Substitutions in a minibinder against RsbW

The target is the serine/threonine-protein kinase RsbW from Micromonosporaceae: MDEAEVIEVQVPVDPAYLAVLRTAAAGLATRLRFTLGEIEDLRIAVDEAAAMLIAGGGKGPSGGGIAPGAEMTCRFDVTEADVTVSVSVPGTGRLLGTDTIPWRVLNALTGTVSTRESESSTTITLVKNRTDGND

The starting minibinder was: MSAFRAFVEEAGGSLSREELIELFERMEARLADAFREYIQGFISREEYEARAKFYKDIIKYLEENYQ

Backbone model:
């Protein structure tokens, strides 16, 4: 069984802090020797996932946005074969349909995208295969 | 080259005008983010220039091919 390296970053739910998540993703991708195109693809994927969660969190039936001081968690699970990125916000939100631009972009960039909504959080999970490893 | 660039070139003709405007606005925002990250010291000038070129090329493609 591959031992996954886990890196977890927690920032306030605020577009101003997306730079921290993007930097973490890019630094990790660079360490894993991703190509420049793959680094940008991962950066965009994290961006789209995080932005979707921030926007969607404010559109629930209750009408309330994500509470002030709430935090977004971005977790990277790294194996020799892939990088799995999970972006979570507290609360239940309405995610965009799989037919929308943000979804289509995520699928084009990573090949594997899933969502999980619970009563306490909403999570988007992305899996980016390491191209030089196994296609 | 980039999976995102390929998506823009392959799917762009199937997007509605509203979807194209949204895509354009997202690219402009990412270009601004790259500059902000550079000024804040998160990325080097070389990284900024590469990211900026990537997004500017996509923006130019959108402007030239999808009004």

All structures and outcomes here were computed, and none has been checked by experiment.

Trial 1 introduced F4I, E37D, R51A and I58L, and the prediction was looser binding. In the starting binder, F4 on helix 1 lay against the target's I44, V105 and L109, E37 paired with target R22, R51 sat near target R22 and R43, and I58 made no consistent contact. The variant could not be placed reliably, so the cause was unclear. The start remained the working design.

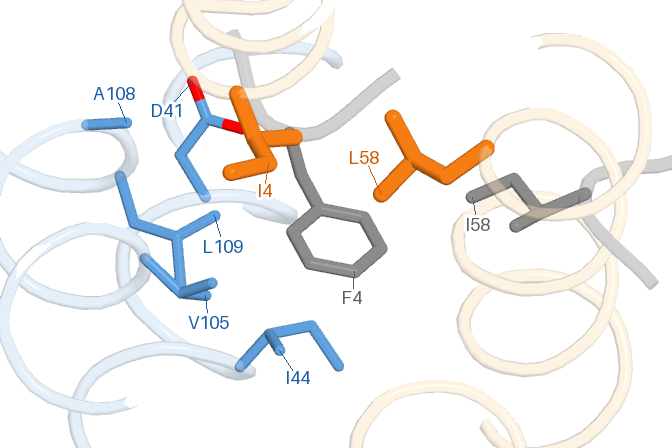
F4I and I58L with target D41, I44, V105 and L109, showing old side chains in gray, new ones in orange and target residues in blue. Only one of the repeated predictions is pictured each time, with dashes for its possible hydrogen bonds; the discussion ignores those that don't recur across predictions.

In trial 2, the modelled interface after R26M was about as stable as before. Binder R26, on helix 2, had formed a salt bridge with target E48, whereas methionine rested against target E48, P102 and V105. Elsewhere, binder L23 and F42 gained contacts while A3 and F4 lost some. The changes may have cancelled out, and the substitution was not kept.

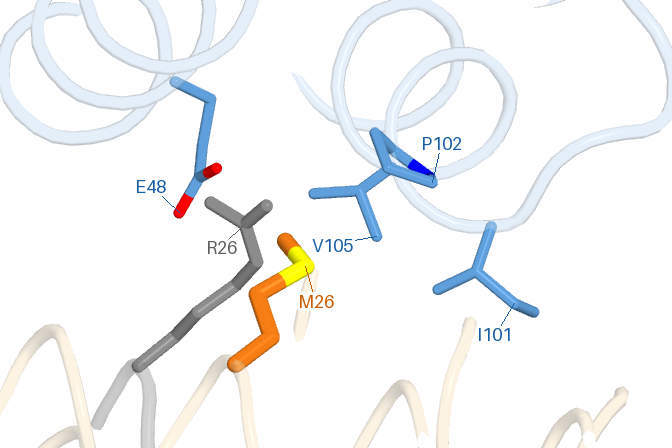
R26M with target E48, I101, P102 and V105.

With A3L, F4I, L15F and Y55W in trial 3, the binder was predicted to grip the target far worse. Binder A3 and F4 had made backbone hydrogen bonds to target D41, loop residue L15 had touched target I101, and Y55 on helix 3 had hydrogen-bonded to target E40. Added bulk might have crowded these sites, but no dependable complex emerged to show it.

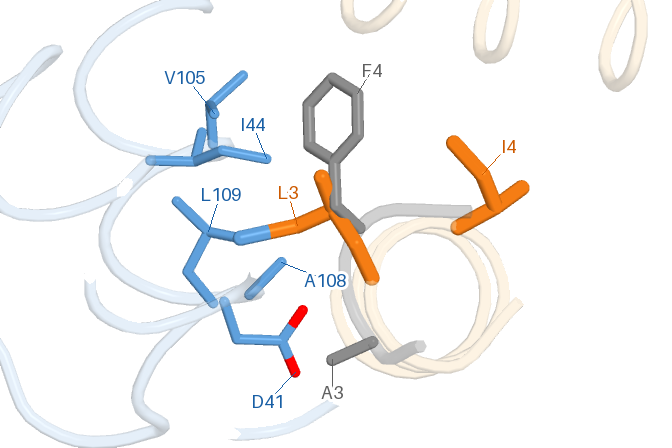
A3L and F4I with target D41, I44, V105 and L109.

When the binder carried E37M in trial 4, its predicted affinity fell sharply. The glutamate, on helix 2, had touched target A19 and formed a salt bridge with target R22. Methionine is uncharged and cannot make that bridge, which probably explains why the variant found no convincing position on the target.

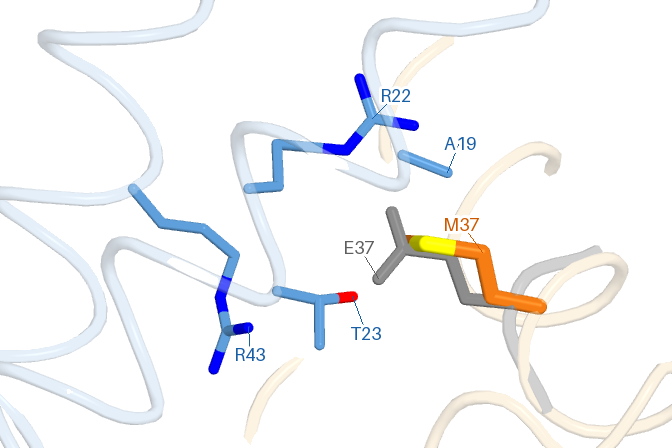
E37M overlaid on the earlier design's pose, with target A19, R22, T23 and R43.

Trial 5 introduced F4W, A11Y, E22L and E37Y, and computed binding was much looser. Binder A11 and E22 had only grazed target R104 and P102, respectively. E37Y again removed the charge facing target R22, and tryptophan may have been too large for the site of binder F4. With no trustworthy placement, these possibilities could not be separated.

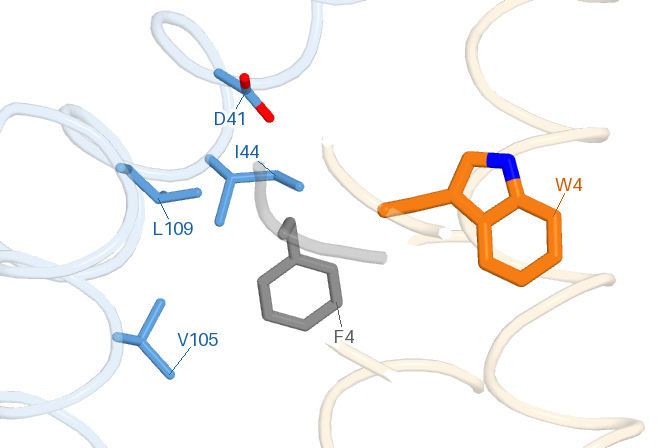
F4W overlaid on the earlier design's pose, with target D41, I44, V105 and L109.

In trial 6, the interface after A3K, R30Y, E37D and E46A was predicted to be more stable. On helix 2, Y30 gave up the arginine's salt bridges to target D47 and E48, but still lay against target I44 and E48 and hydrogen-bonded to the latter. Binder D37 lost contact with target A19 yet kept the bridge to R22, suggesting that charge mattered more there than length. Binder K3 preserved the alanine's contacts, though near the like-charged target K128, and binder position 46 made no steady contact either way. No single substitution could be credited, and all four entered the working design.

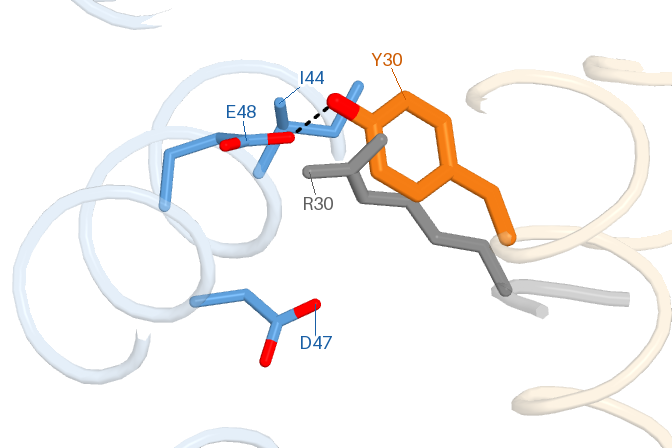
R30Y with target I44, D47 and E48.

With F4H, Y30H, E47S and Y55N in trial 7, the modelled grip was far worse. Binder F4, Y30 and Y55 had converged on target I44, one from each helix, while binder E47 had no regular partner. Smaller, more polar side chains would presumably cover that isoleucine poorly, although the variant's placement was too uncertain to confirm this.

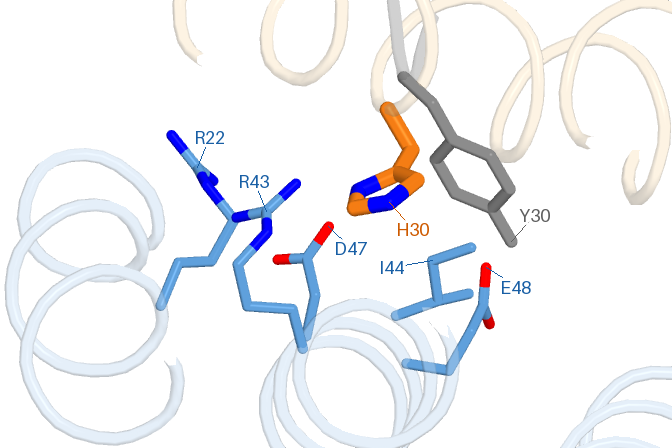
Y30H with target I44, D47 and E48.

When the binder carried E19Y in trial 8, its expected affinity dropped steeply. E19, on helix 2, had leaned against target I101. An aromatic ring might seem a good partner for isoleucine, but no reliable complex resulted, and the old contact does not explain so large a loss.

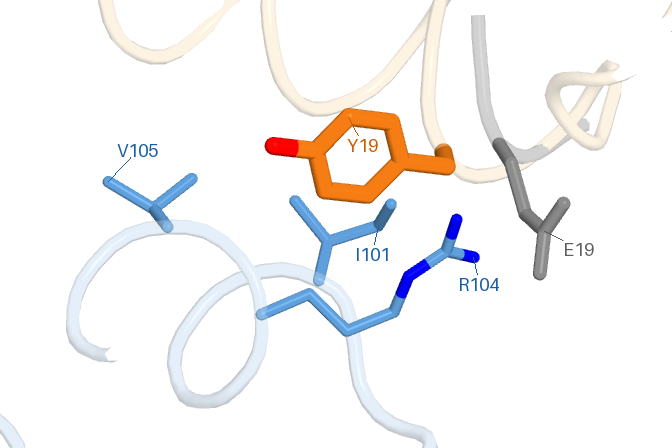
E19Y overlaid on the earlier design's pose, with target I101, R104 and V105.

Introducing F4K and A50R in trial 9 gave much looser predicted binding. Binder A50, on helix 3, had only brushed target L36, whereas F4 had covered target I44, V105 and L109. Putting a charge on that hydrophobic patch was the likelier problem, but the variant had no settled binding mode and A50R may have contributed.

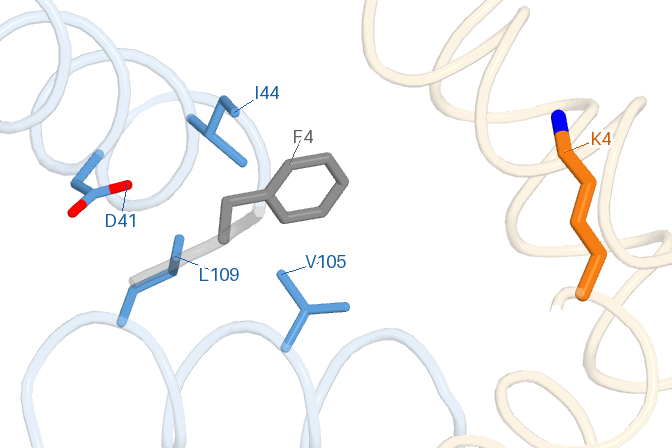
F4K overlaid on the earlier design's pose, with target D41, I44, V105 and L109.

In trial 10, the computed interface after D33N was far more stable. Binder D33, on helix 2, had formed a salt bridge with target R22 but also sat close to the negatively charged target D47. Asparagine, similar in size but neutral, stayed against R22 and hydrogen-bonded to D47. Turning a repulsion into a hydrogen bond apparently outweighed the lost bridge. Binder R51 also gained a salt bridge to target E40, and Y55 settled against that same glutamate, while binder R26 lost contact with target P102. D33N joined the working design.

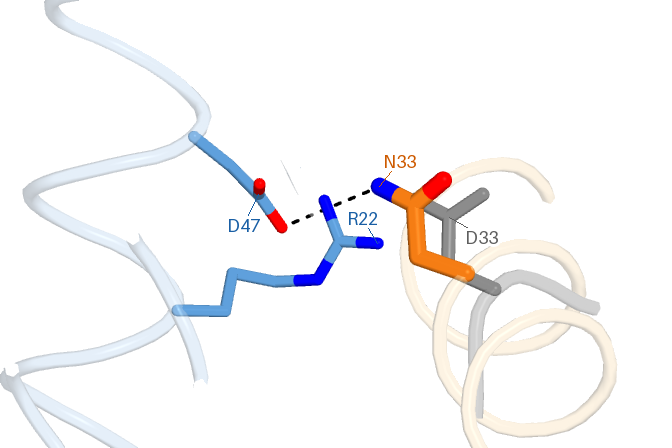
D33N with target R22 and D47.

With F4R, E22L, L23R and R51Q in trial 11, the binder was expected to grip far worse. Arginines replaced binder F4, which had faced the patch around target V105, and L23, which like binder E22 had touched target I101. R51Q removed the charge paired with target E40. Any of these could have hurt, and no credible complex was available to distinguish them.

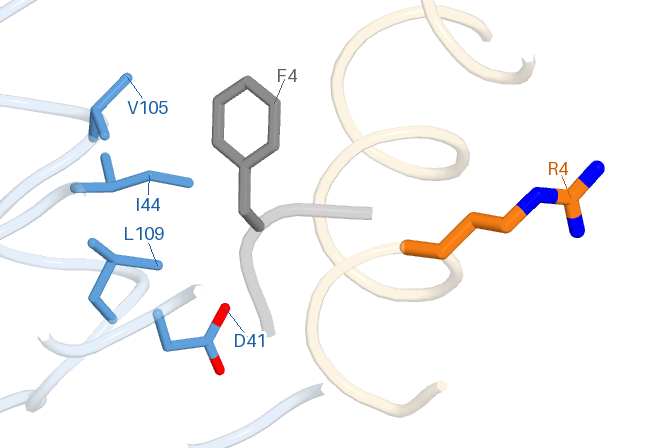
F4R overlaid on the earlier design's pose, with target D41, I44, V105 and L109.

When the binder carried R5Q and Y55H in trial 12, its predicted affinity fell a long way. R5, on helix 1, had no lasting target contact, so suspicion fell on the loss of Y55, which had hydrogen-bonded to target E40 and lain against E40 and I44. Histidine may be too short to do both jobs, though its contacts could not be modelled with confidence.

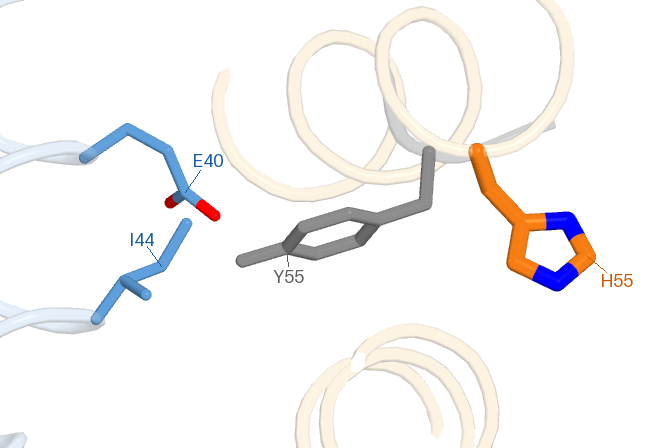
Y55H with target E40 and I44.

Trial 13 introduced R26M and E47L, and modelled binding was much looser. Binder M26 traded the salt bridge to target E48 for contact with target I101, P102 and V105. Binder E47, on helix 3, had by now paired with target R43, and leucine offered nothing in its place. Binder Y55 also lost its packing against target E40. Since R26M alone had made little difference, E47L or the loss of both bridges together was the probable cause, although the working design had changed since trial 2.

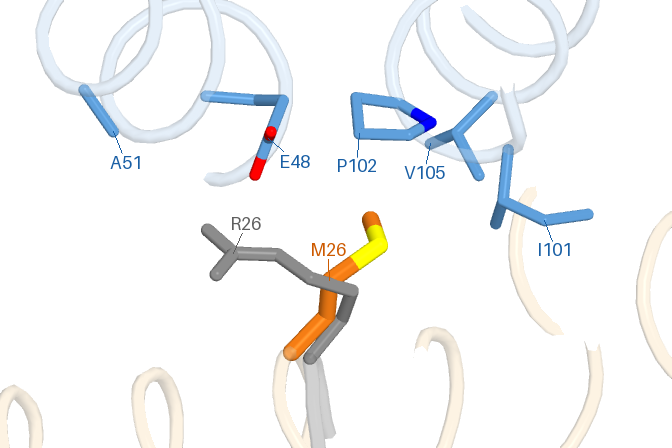
R26M with target E48, I101, P102 and V105.

In trial 14, the interface after E22V and A29R was predicted to be more stable. Both lay on helix 2. Valine kept the contact with target I101, now with a hydrophobic side chain, and arginine reached target D47 to form a salt bridge where alanine had had no partner. Binder N33 also gained a hydrogen bond to target R22. Either substitution could have helped, and both entered the working design.

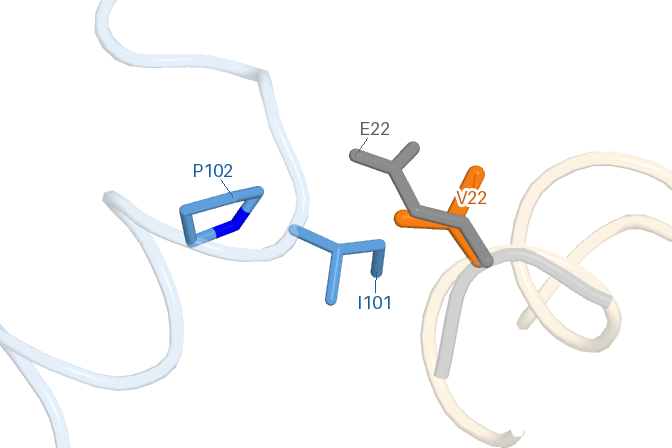
E22V with target I101 and P102.

With K3R, F7Q, R26H and Y30R in trial 15, the computed grip was far worse. Binder K3 had paired with target D132, F7 on helix 1 had covered target R104, V105 and A108, and binder R26 and Y30 had both engaged target E48. Losing aromatic packing and those polar bonds was plausibly costly, but the variant could not be positioned well enough to tell.

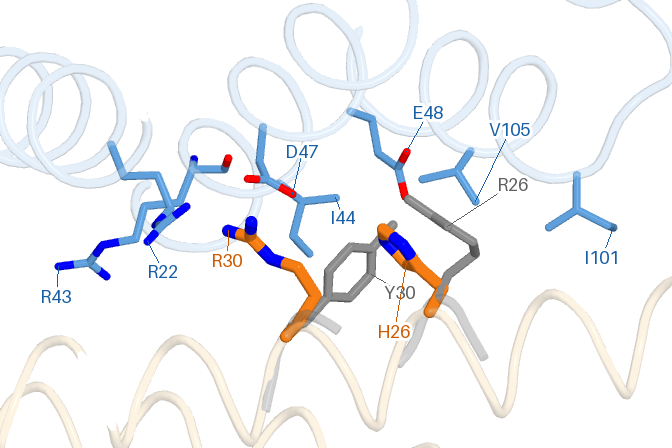
Y30R and R26H overlaid on the earlier design's pose, with target I44, D47, E48 and I101.

When the binder carried F4Y, E19F, R29L and Y55F in trial 16, its expected affinity fell heavily. These removed the charges with which binder E19 and R29 had bridged to target R104 and D47, along with the hydroxyl that Y55 had offered target E40. F4Y added a hydroxyl at a largely hydrophobic site. No reliable complex emerged, and the individual effects remained unknown.

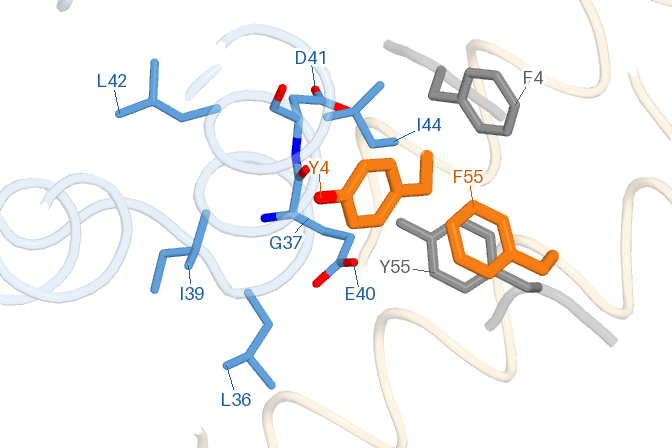
F4Y and Y55F overlaid on the earlier design's pose, with target E40, D41 and I44.

The best design came from trial 14 and was predicted to bind far better than the start. It carried A3K, E22V, A29R, R30Y, D33N, E37D and E46A: MSKFRAFVEEAGGSLSREELIVLFERMERYLANAFRDYIQGFISRAEYEARAKFYKDIIKYLEENYQ

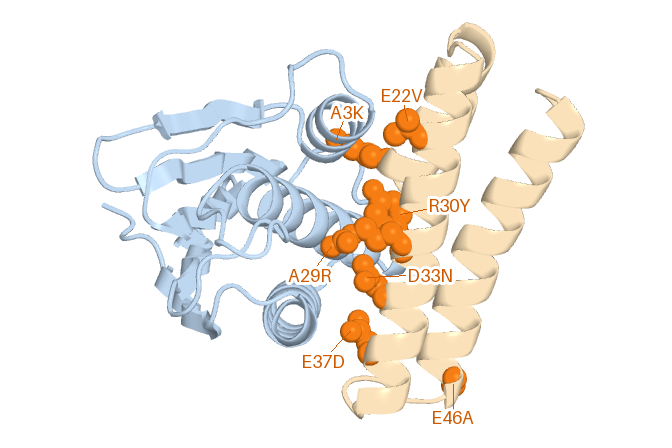
The final complex, with the target pale blue, the binder pale orange and side chains that differ from the start as orange spheres.

Overall, the predictions favored aromatic cover for the target's hydrophobic surface: binder F4 and F7 across target I44, V105, A108 and L109, and binder Y30 and Y55 beside I44, hydrogen-bonding to target E48 and E40. Every variant replacing F4 or Y55 fared worse, though neither was changed alone. Binder L15, E19, V22 and L23 surrounded target I101.

Around that core, they favored matched charges: an acid at binder position 37 for target R22, glutamates at 19 and 47 for target R104 and R43, and arginines at 26, 29 and 51 for target E48, D47 and E40. The clearest single gain was a neutral asparagine at binder position 33, between the target's oppositely charged R22 and D47. On the binder, the predictions argued against an acid at 33, losing the acid at 37, tyrosine at 19 and, less directly, polar or charged replacements for F4.